# An antibody Fv against a Corynebacterium XRE family regulator

The binder covers a mixed surface of helix, strand and loop on its target, an XRE family transcriptional regulator from Corynebacterium. Residues from near both ends of the target chain form a hydrophobic patch, bordered by acidic and basic side chains. The structures here are predicted, and every verdict on binding is computed from them rather than measured.

Target sequence: MMDTISAPRFRVRPGVLDHIMRTRRLQTEEQLAAALGTNVDRLGDMRAGAPVTARMALHIATLQGDGDFIAGYCEPIAA

Starting design: VH: DVQLQESGPSLVKPSQTLSLTCSVTGDSIDNHFWSWIRKFPGNRLEYMGYVFYGDIKKYNPSLKSRISITRDTSKNQYYLDLNSVTTEDTATYYCANNDGEYWGQGTLVTVSA VL: DIVLTQSPATLSVTPGNSVSLSCRASQSVDTSLHWYQQKSHESPRLLIKYASTLQSGIPSRFRGRGRGTRFRLSINSVETEDFGMYFCQQLLRSPPTFGGGTKLEIK

In silico complex, binder last:
């Protein structure tokens, strides 16, 4: 619930979500949503470029074993 | 349009700290991941690290004990500090946004006794 | 670190001919690969993002393709302004790494 205008906002880079499915051997959107701690509707929004929080961006990097390398998985959204 | 300009010394002695500034105009530094990249003699490019607002940053592990990248939103600038330099740190240093859309002109820094 | 191997190291071409430059990654980078041009005494210039997305202001004679570990940059009908260095960069895994470059020079 941290949708303040001052908090960093991101968009998931093209292809990243499909890459996660391949590396973690996830077969369905429900499995991917569960791995990300979200739901299928929100996941669809993310695939379409909807903003994600810094917390989600960090979760994606950590899930992929790349520590806190947010820049590899997400792009910043201009304010 | 977004413009970047590196500034700092062109000559640094071994064991000293190399300190550079990137001045950004045309956009807020809060809107991009900002990186430092260097080009060695022989055309080899090395990514050094990036910084972003909110203390989000990552350094190349080959440099992590020597490198610091910081920023100042009020001046719309970000900075490189590379400590304990040797002649192997002689390179042209570029500031850039992380996806490479905007680059400074580059500044040659020579490390020599 | 992911190693990017560019080949050939040098490519000599007569203007008007077409060329293809190779970039091979030591492990999959999916489509997180950018292409840059750098001419003497200039900063790198972004040509292609995400393997195949041509950047604004870049002539359509440039085309990128590839996925995974094998990538190519094609220049259809090389022009004299195209001579210089070309680098690939992967951005999927920390640290981002660059290839060693291909020098495109006049024959």
């Amino acid at each position: 619930m941290m949708d303040t205008i001052s908090a960093p906002r991101f968009r998931v880079r093209p292809g990243v979500l499909d890459h996660i499915m391949r590396t973690r051997r996830l077969q369905t959107e429900e499995q991917l949503a569960a791995a990300l701690g979200t739901n299928v509707d929100r996941l669809g929004d993310m695939r379409a470029g909807a903003p994600v929080t810094a917390r989600m961006a960090l979760h994606i990097a950590t899930l992929q074993g790349d520590g806190d390398f947010i820049a590899g998985y997400c792009e910043p959204i201009a304010a | 349009d977004v413009q970047l300009q590196e500034s700092g010394p062109s000559l640094v002695k071994p064991s000293q700290t190399l300190s550079l500034t990137c001045s950004v105009t045309g956009d807020s530094i809060d809107n991009h991941f900002w990186s430092w990249i260097r080009k060695f003699p022989g055309n080899r490019l090395e990514y050094m690290g990036y910084v972003f607002y909110g203390d989000i940053k990552k350094y190349n592990p080959s440099l992590k004990s020597r490198i610091s990248i910081t920023r100042d939103t009020s001046k719309n600038q970000y900075y490189l500090d590379l400590n304990s330099v040797t002649t192997e740190d002689t390179a042209t240093y570029y500031c850039a946004n992380n996806d490479g859309e905007y680059w400074g002109q580059g500044t040659l820094v020579t490390v020599s006794a | 670190d992911i190693v990017l191997t560019q080949s050939p190291a040098t490519l000599s071409v007569t203007p008007g001919n077409s060329v293809s430059l190779s970039c091979r990654a030591s492990q999959s980078v999916d489509t997180s690969l950018h292409w840059y041009q750098q001419k003497s005494h200039e900063s790198p210039r972004l040509l292609i993002k995400y393997a195949s997305t041509l950047q604004s202001g870049i002539p359509s004679r440039f085309r990128g393709r590839g996925r995974g570990t094998r990538f190519r940059l094609s220049i259809n009908s090389v022009e004299t302004e195209d001579f210089g260095m070309y680098f690939c960069q992967q951005l999927l895994r920390s640290p981002p790494t660059f290839g060693g470059g291909t020098k495109l020079e006049i024959k």

Binder residues carry H: or L: for the heavy or light chain and are numbered sequentially along each chain, not by an antibody scheme. Unprefixed residues, including histidine H19, belong to the target.

At the start, the heavy chain lies over F10, F69, I70, A71 and P76, while the light chain reaches H19, R22 and D66. Both chains contact R13. Each candidate is made from the working design, the best so far, and compared with it.

## CDR-L3 and the hydrophobic patch

The pair L:R93W and L:S94K comes out behind in the prediction. L:R93 packs against D66, forms a salt bridge with it, and hydrogen-bonds to Y73 and the Q64 backbone. Tryptophan exchanges these contacts for packing on H19. Lysine at L:94 takes up a salt bridge with D66 and still touches F69, but the serine's backbone hydrogen bond to D66 disappears. The new contacts seem a poor trade for the polar network, though neither mutation can be blamed alone.

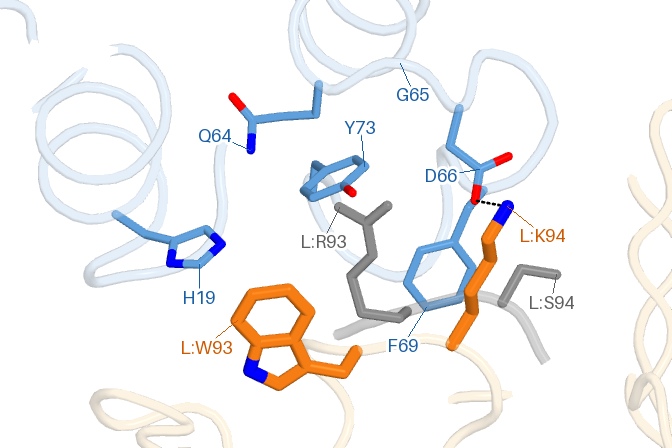
L:R93W and L:S94K near H19, Q64, D66, F69 and Y73, with old side chains in gray, new ones in orange and target residues in blue. Dashes in these pictures mark polar contacts in a single prediction; some don't hold up in repeat predictions, and the text doesn't count them.

H:F33L is predicted to be severely damaging. The phenylalanine in CDR-H1 rests on F10, A71 and P76, and with leucine the model cannot place the binder with confidence. Since leucine is also hydrophobic, the patch probably needs the size and flat face of the ring.

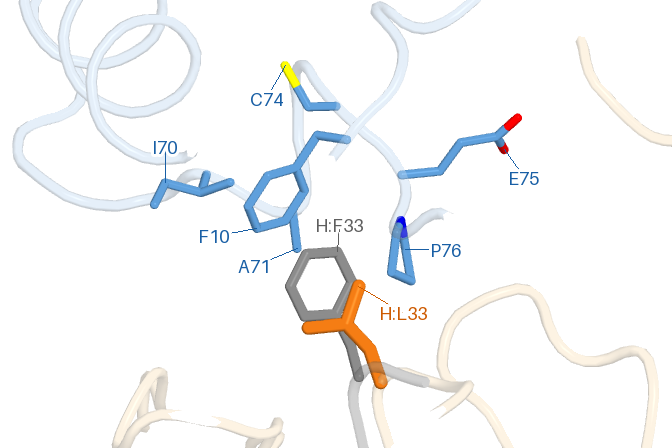
H:F33L beside F10, I70, A71 and P76.

## CDR-H3 at R13

H:D99N is predicted to be advantageous. The aspartate's salt bridge with R13 becomes a hydrogen bond from asparagine, and L:Y50 loses its own hydrogen bond to R13. Those losses do not explain a gain, but the acidic E75 is also nearby, and a neutral amide may engage R13 without being repelled by it. H:D99N enters the working design.

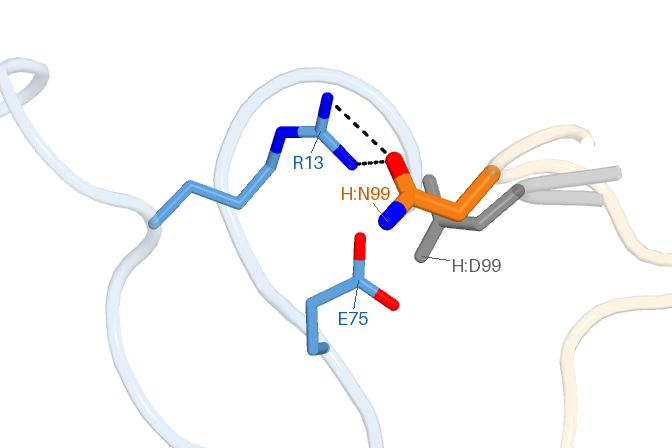
H:D99N with R13 and E75.

## CDR-H2 and the neighboring light-chain loop

H:G54F leaves the prediction essentially unchanged. Glycine makes no lasting contact, whereas phenylalanine lies against A7 and P8. Extra packing on this N-terminal stretch apparently adds little, and the glycine stays.

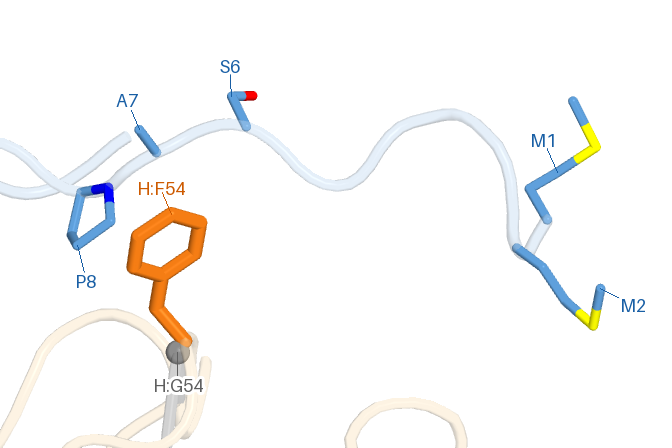
H:G54F beside the target's N-terminal residues, including A7 and P8.

Together, H:Y53L and L:L91F come out ahead in the prediction. At H:53, tyrosine's contact with P8 gives way to leucine's with T4. At L:91, a leucine that only grazes R13, F69 and G72 becomes a ring that packs on F69, A71 and G72. Nearby, H:F33 gains I70, L:Y50 recovers its hydrogen bond to R13, and H:I56 loosens from F10 and I70. Fuller coverage of the hydrophobic patch is a plausible cause, but the two effects cannot be separated. Both mutations are carried forward.

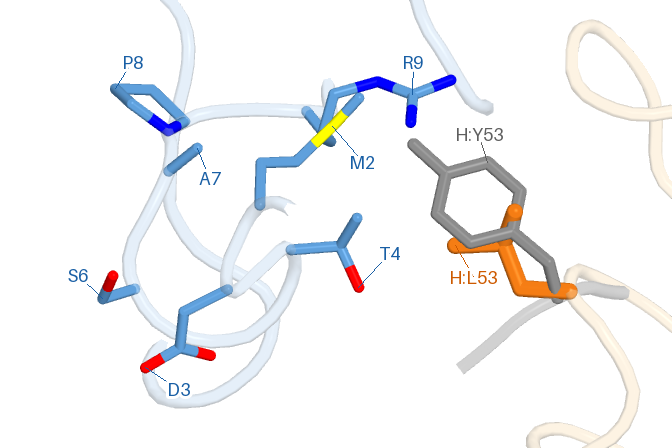
H:Y53L near T4 and P8.

Combining H:I56A with L:S94E is predicted to be highly damaging, and no reliable binding pose emerges. H:I56 only brushes F10 and I70 in the working design, while L:S94 hydrogen-bonds to D66 and packs on F69. Glutamate would bring negative charge close to D66 and D68, a likely source of trouble, although shortening the isoleucine may also contribute.

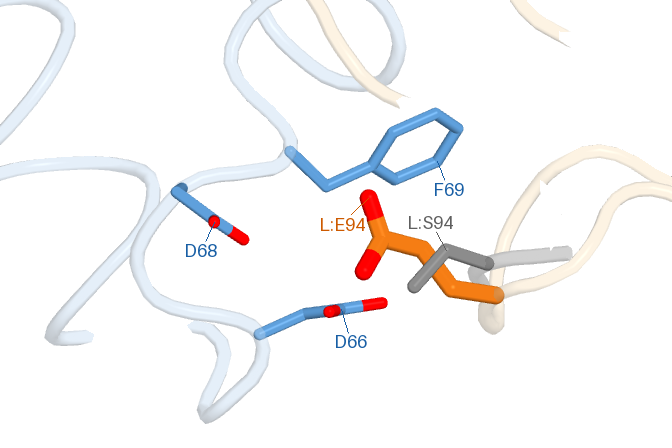
L:S94E near D66, D68 and F69, with the variant laid onto the earlier design's pose.

## The patch around A71 and its rim

H:N98F comes out ahead in the prediction. The asparagine in CDR-H3 scarcely reaches A71, but phenylalanine packs against R13, F69, A71 and G72. Alanine and glycine leave room for a ring to lie close to the target backbone, which probably explains the fit. L:F91 gives up its contacts with F69, A71 and G72, so the new ring effectively takes over that spot. The working design now includes H:N98F.

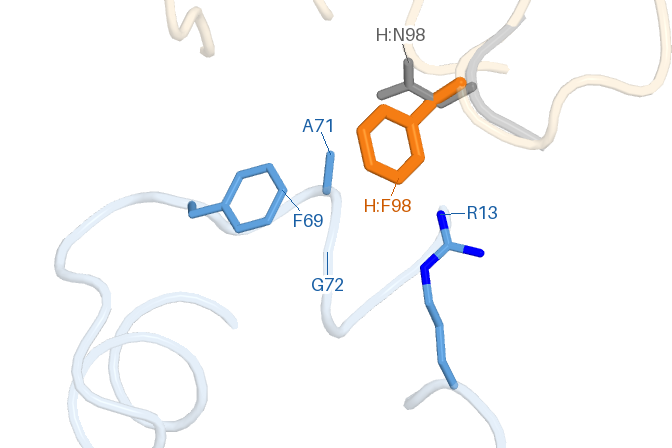
H:N98F with R13, F69, A71 and G72.

H:K58R is predicted to be tolerated, with no clear gain. Lysine pairs with D68 and packs on F69. Arginine does both and adds a salt bridge to D66, but L:S94 loses a hydrogen bond to that same aspartate. Either positive side chain seems to suit this acidic loop, and lysine is retained.

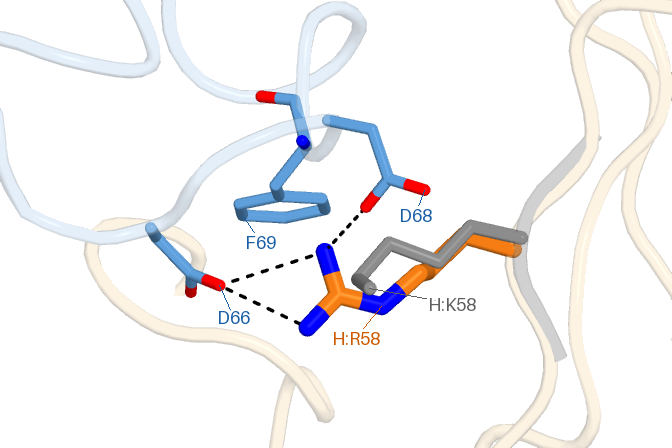
H:K58R beside D66, D68 and F69.

The candidate with H:F33D and L:P96E falls far behind in the prediction. H:F33 had covered F10, I70, A71 and P76, and L:P96 had rested on F69. The binder now adopts a different pose, with the aspartate just grazing R42 and T53 and the glutamate hydrogen-bonding to N39. Burying carboxylates against the hydrophobic patch is probably too costly, though their separate shares are unknown.

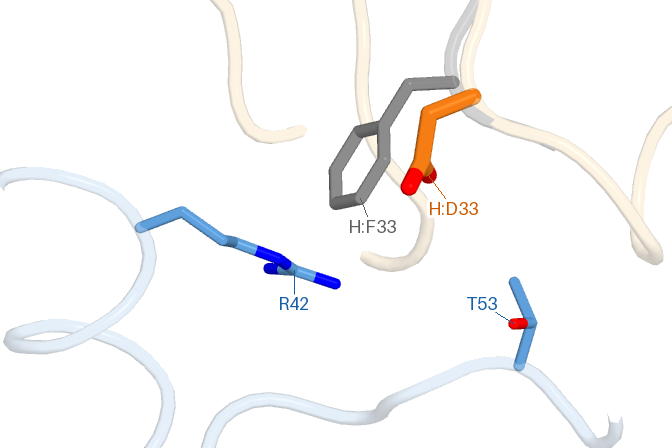
H:F33D near R42 and T53, with the old binder laid onto the new pose.

H:D55V makes no appreciable difference to the prediction. The aspartate has only a glancing contact with M1, and valine finds no consistent partner. The position appears peripheral, and the mutation is not kept.

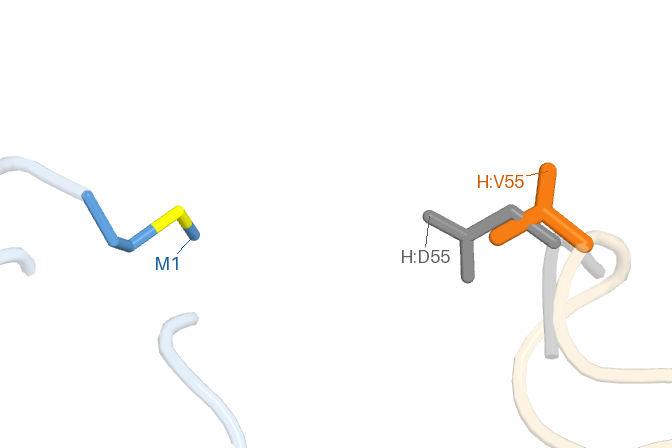
H:D55V with M1.

## The R13 and H19 side of the interface

H:N99D with L:Y50K comes out level in the prediction. H:N99 by now hydrogen-bonds to both R13 and E75. Restoring aspartate brings back the R13 salt bridge but puts a like charge close to E75. At L:50, tyrosine's hydrogen bond to R13 and packing on R13 and P14 are replaced by a lysine hydrogen bond to the P14 backbone. Asparagine was favored when H:99 changed alone, so the lysine's charge or small shifts elsewhere may compensate here. Neither mutation is adopted.

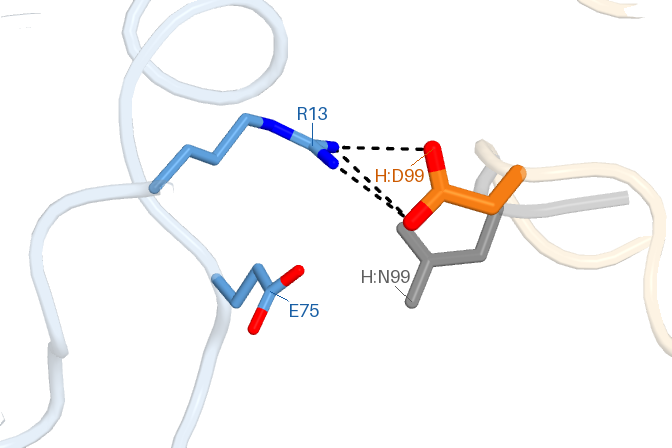
H:N99D between R13 and E75.

H:F98S together with L:R93T is predicted to be damaging. Serine keeps none of the ring's packing on R13, F69, A71 and G72. Threonine loses the arginine's hydrogen bond to the Q64 backbone and hardly reaches F69, while neighboring L:S94 loses its hydrogen bonds to D66. The result agrees with the earlier benefit of a ring at H:98, but the disturbed light-chain loop may share responsibility.

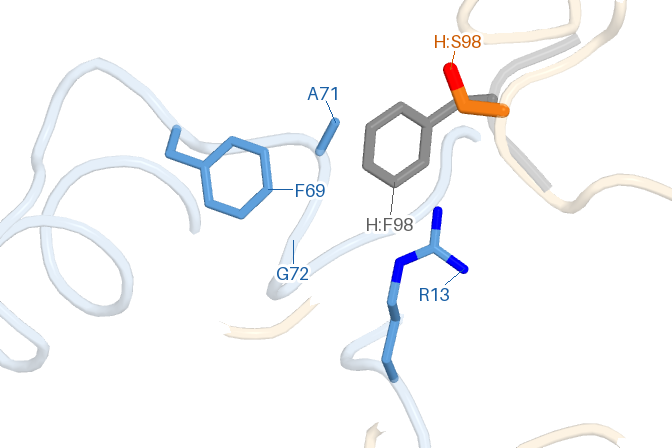
H:F98S with R13, F69, A71 and G72.

L:L92W comes out behind in the prediction. Leucine packs on H19 and makes a backbone hydrogen bond to Y73. Tryptophan preserves both and adds packing on Q64 and Y73, so the contacts do not account for the setback. The bulky indole may simply fit less comfortably.

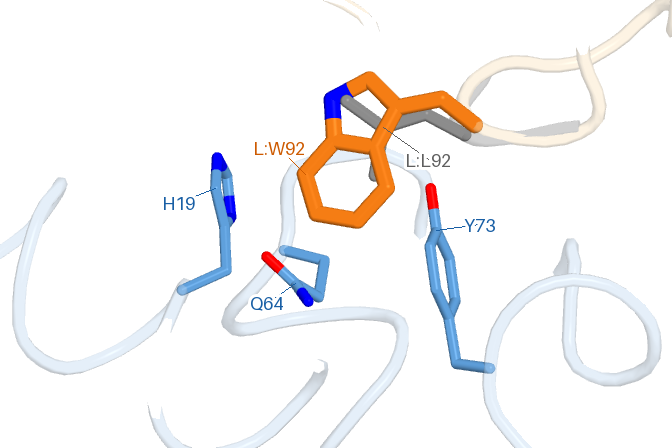
L:L92W among H19, Q64 and Y73.

## CDR-H1 and CDR-H2 around the patch

The prediction treats H:N31E as neutral. Glutamate packs on A78 near the target's C-terminus just as asparagine does, suggesting that this edge can accommodate a charge. Asparagine stays.

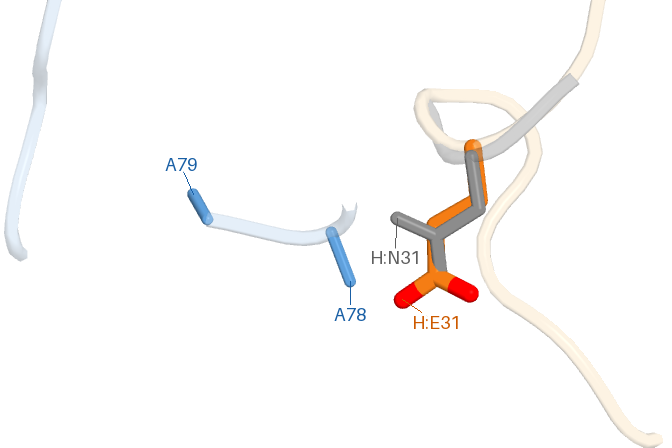
H:N31E beside A78 and A79.

H:Y50W is predicted to be tolerated. Both rings pack on F69 and A71, but tryptophan lacks tyrosine's hydrogen bonds to the backbone of I70 and A71. Elsewhere, H:K58 gains a salt bridge to D66 while L:S94 loses its hydrogen bonds there. Aromatic packing may be the main requirement at H:50, and the working design keeps tyrosine.

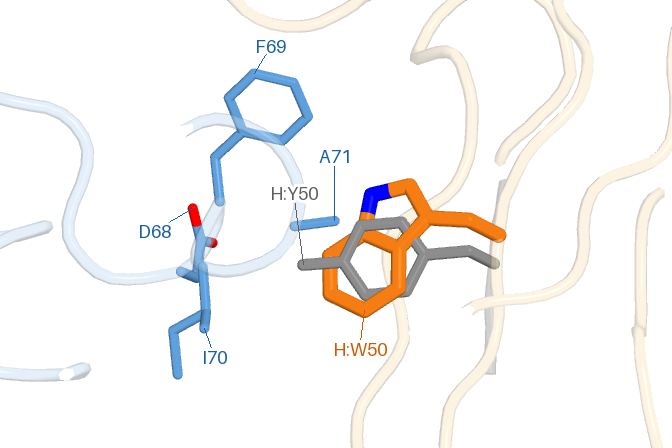
H:Y50W with D68, F69, I70 and A71.

H:L53G comes out about even in the prediction. Leucine, which now rests on P8, gives way to a glycine with no stable contact. This side chain therefore seems to contribute little, although the result does not establish which half of the earlier H:Y53L and L:L91F pair helped. Leucine remains.

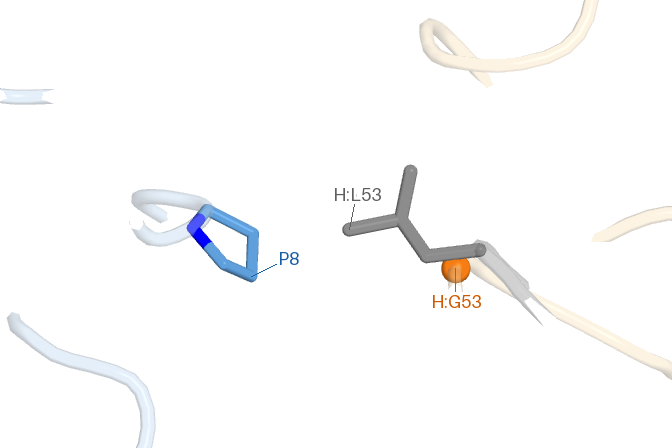
H:L53G beside P8.

## The resulting interface

The best design carries H:Y53L, H:N98F, H:D99N and L:L91F. It comes out far ahead of the starting design in the prediction, and its interface is modelled with confidence.

Final design: VH: DVQLQESGPSLVKPSQTLSLTCSVTGDSIDNHFWSWIRKFPGNRLEYMGYVFLGDIKKYNPSLKSRISITRDTSKNQYYLDLNSVTTEDTATYYCANFNGEYWGQGTLVTVSA VL: DIVLTQSPATLSVTPGNSVSLSCRASQSVDTSLHWYQQKSHESPRLLIKYASTLQSGIPSRFRGRGRGTRFRLSINSVETEDFGMYFCQQFLRSPPTFGGGTKLEIK

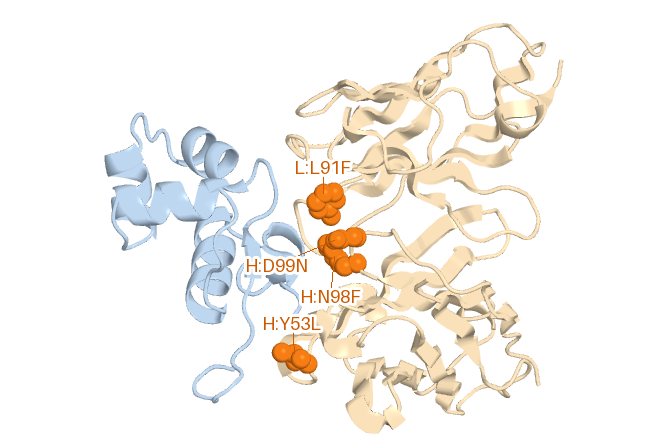
The whole final complex, with the target in pale blue, the binder in pale orange and side chains that differ from the start as orange spheres.

## What the target wants from a binder

The predictions favor aromatic coverage of the patch formed by F10, F69, I70, A71, G72 and P76. Phenylalanine at H:33 and at H:98 has the clearest support, each from a single mutation. H:50 accepts tyrosine or tryptophan, and H:F52 and L:P96 complete the modelled packing. L:F91 belongs to a favorable pair, but no longer packs on the target once H:F98 is present.

Around the patch, the predictions favor polar partners matched to the local charge. A neutral asparagine at H:99 serves both R13 and E75, although aspartate is tolerated alongside L:Y50K. Lysine or arginine at H:58 suits D68. On the light chain, L:L92 against H19, L:R93 at Q64 and L:S94 at D66 are best left in place, though the last two were changed only in pairs. H:31, H:53, H:54 and H:55 accept the substitutions tried and look like places with some freedom.

The predictions argue against shrinking the rings at H:33 and H:98, against tryptophan at L:92 and, on the evidence of paired mutations, against acidic side chains on the hydrophobic patch or beside D66 and D68. Added contacts alone are a poor guide to predicted binding on this surface.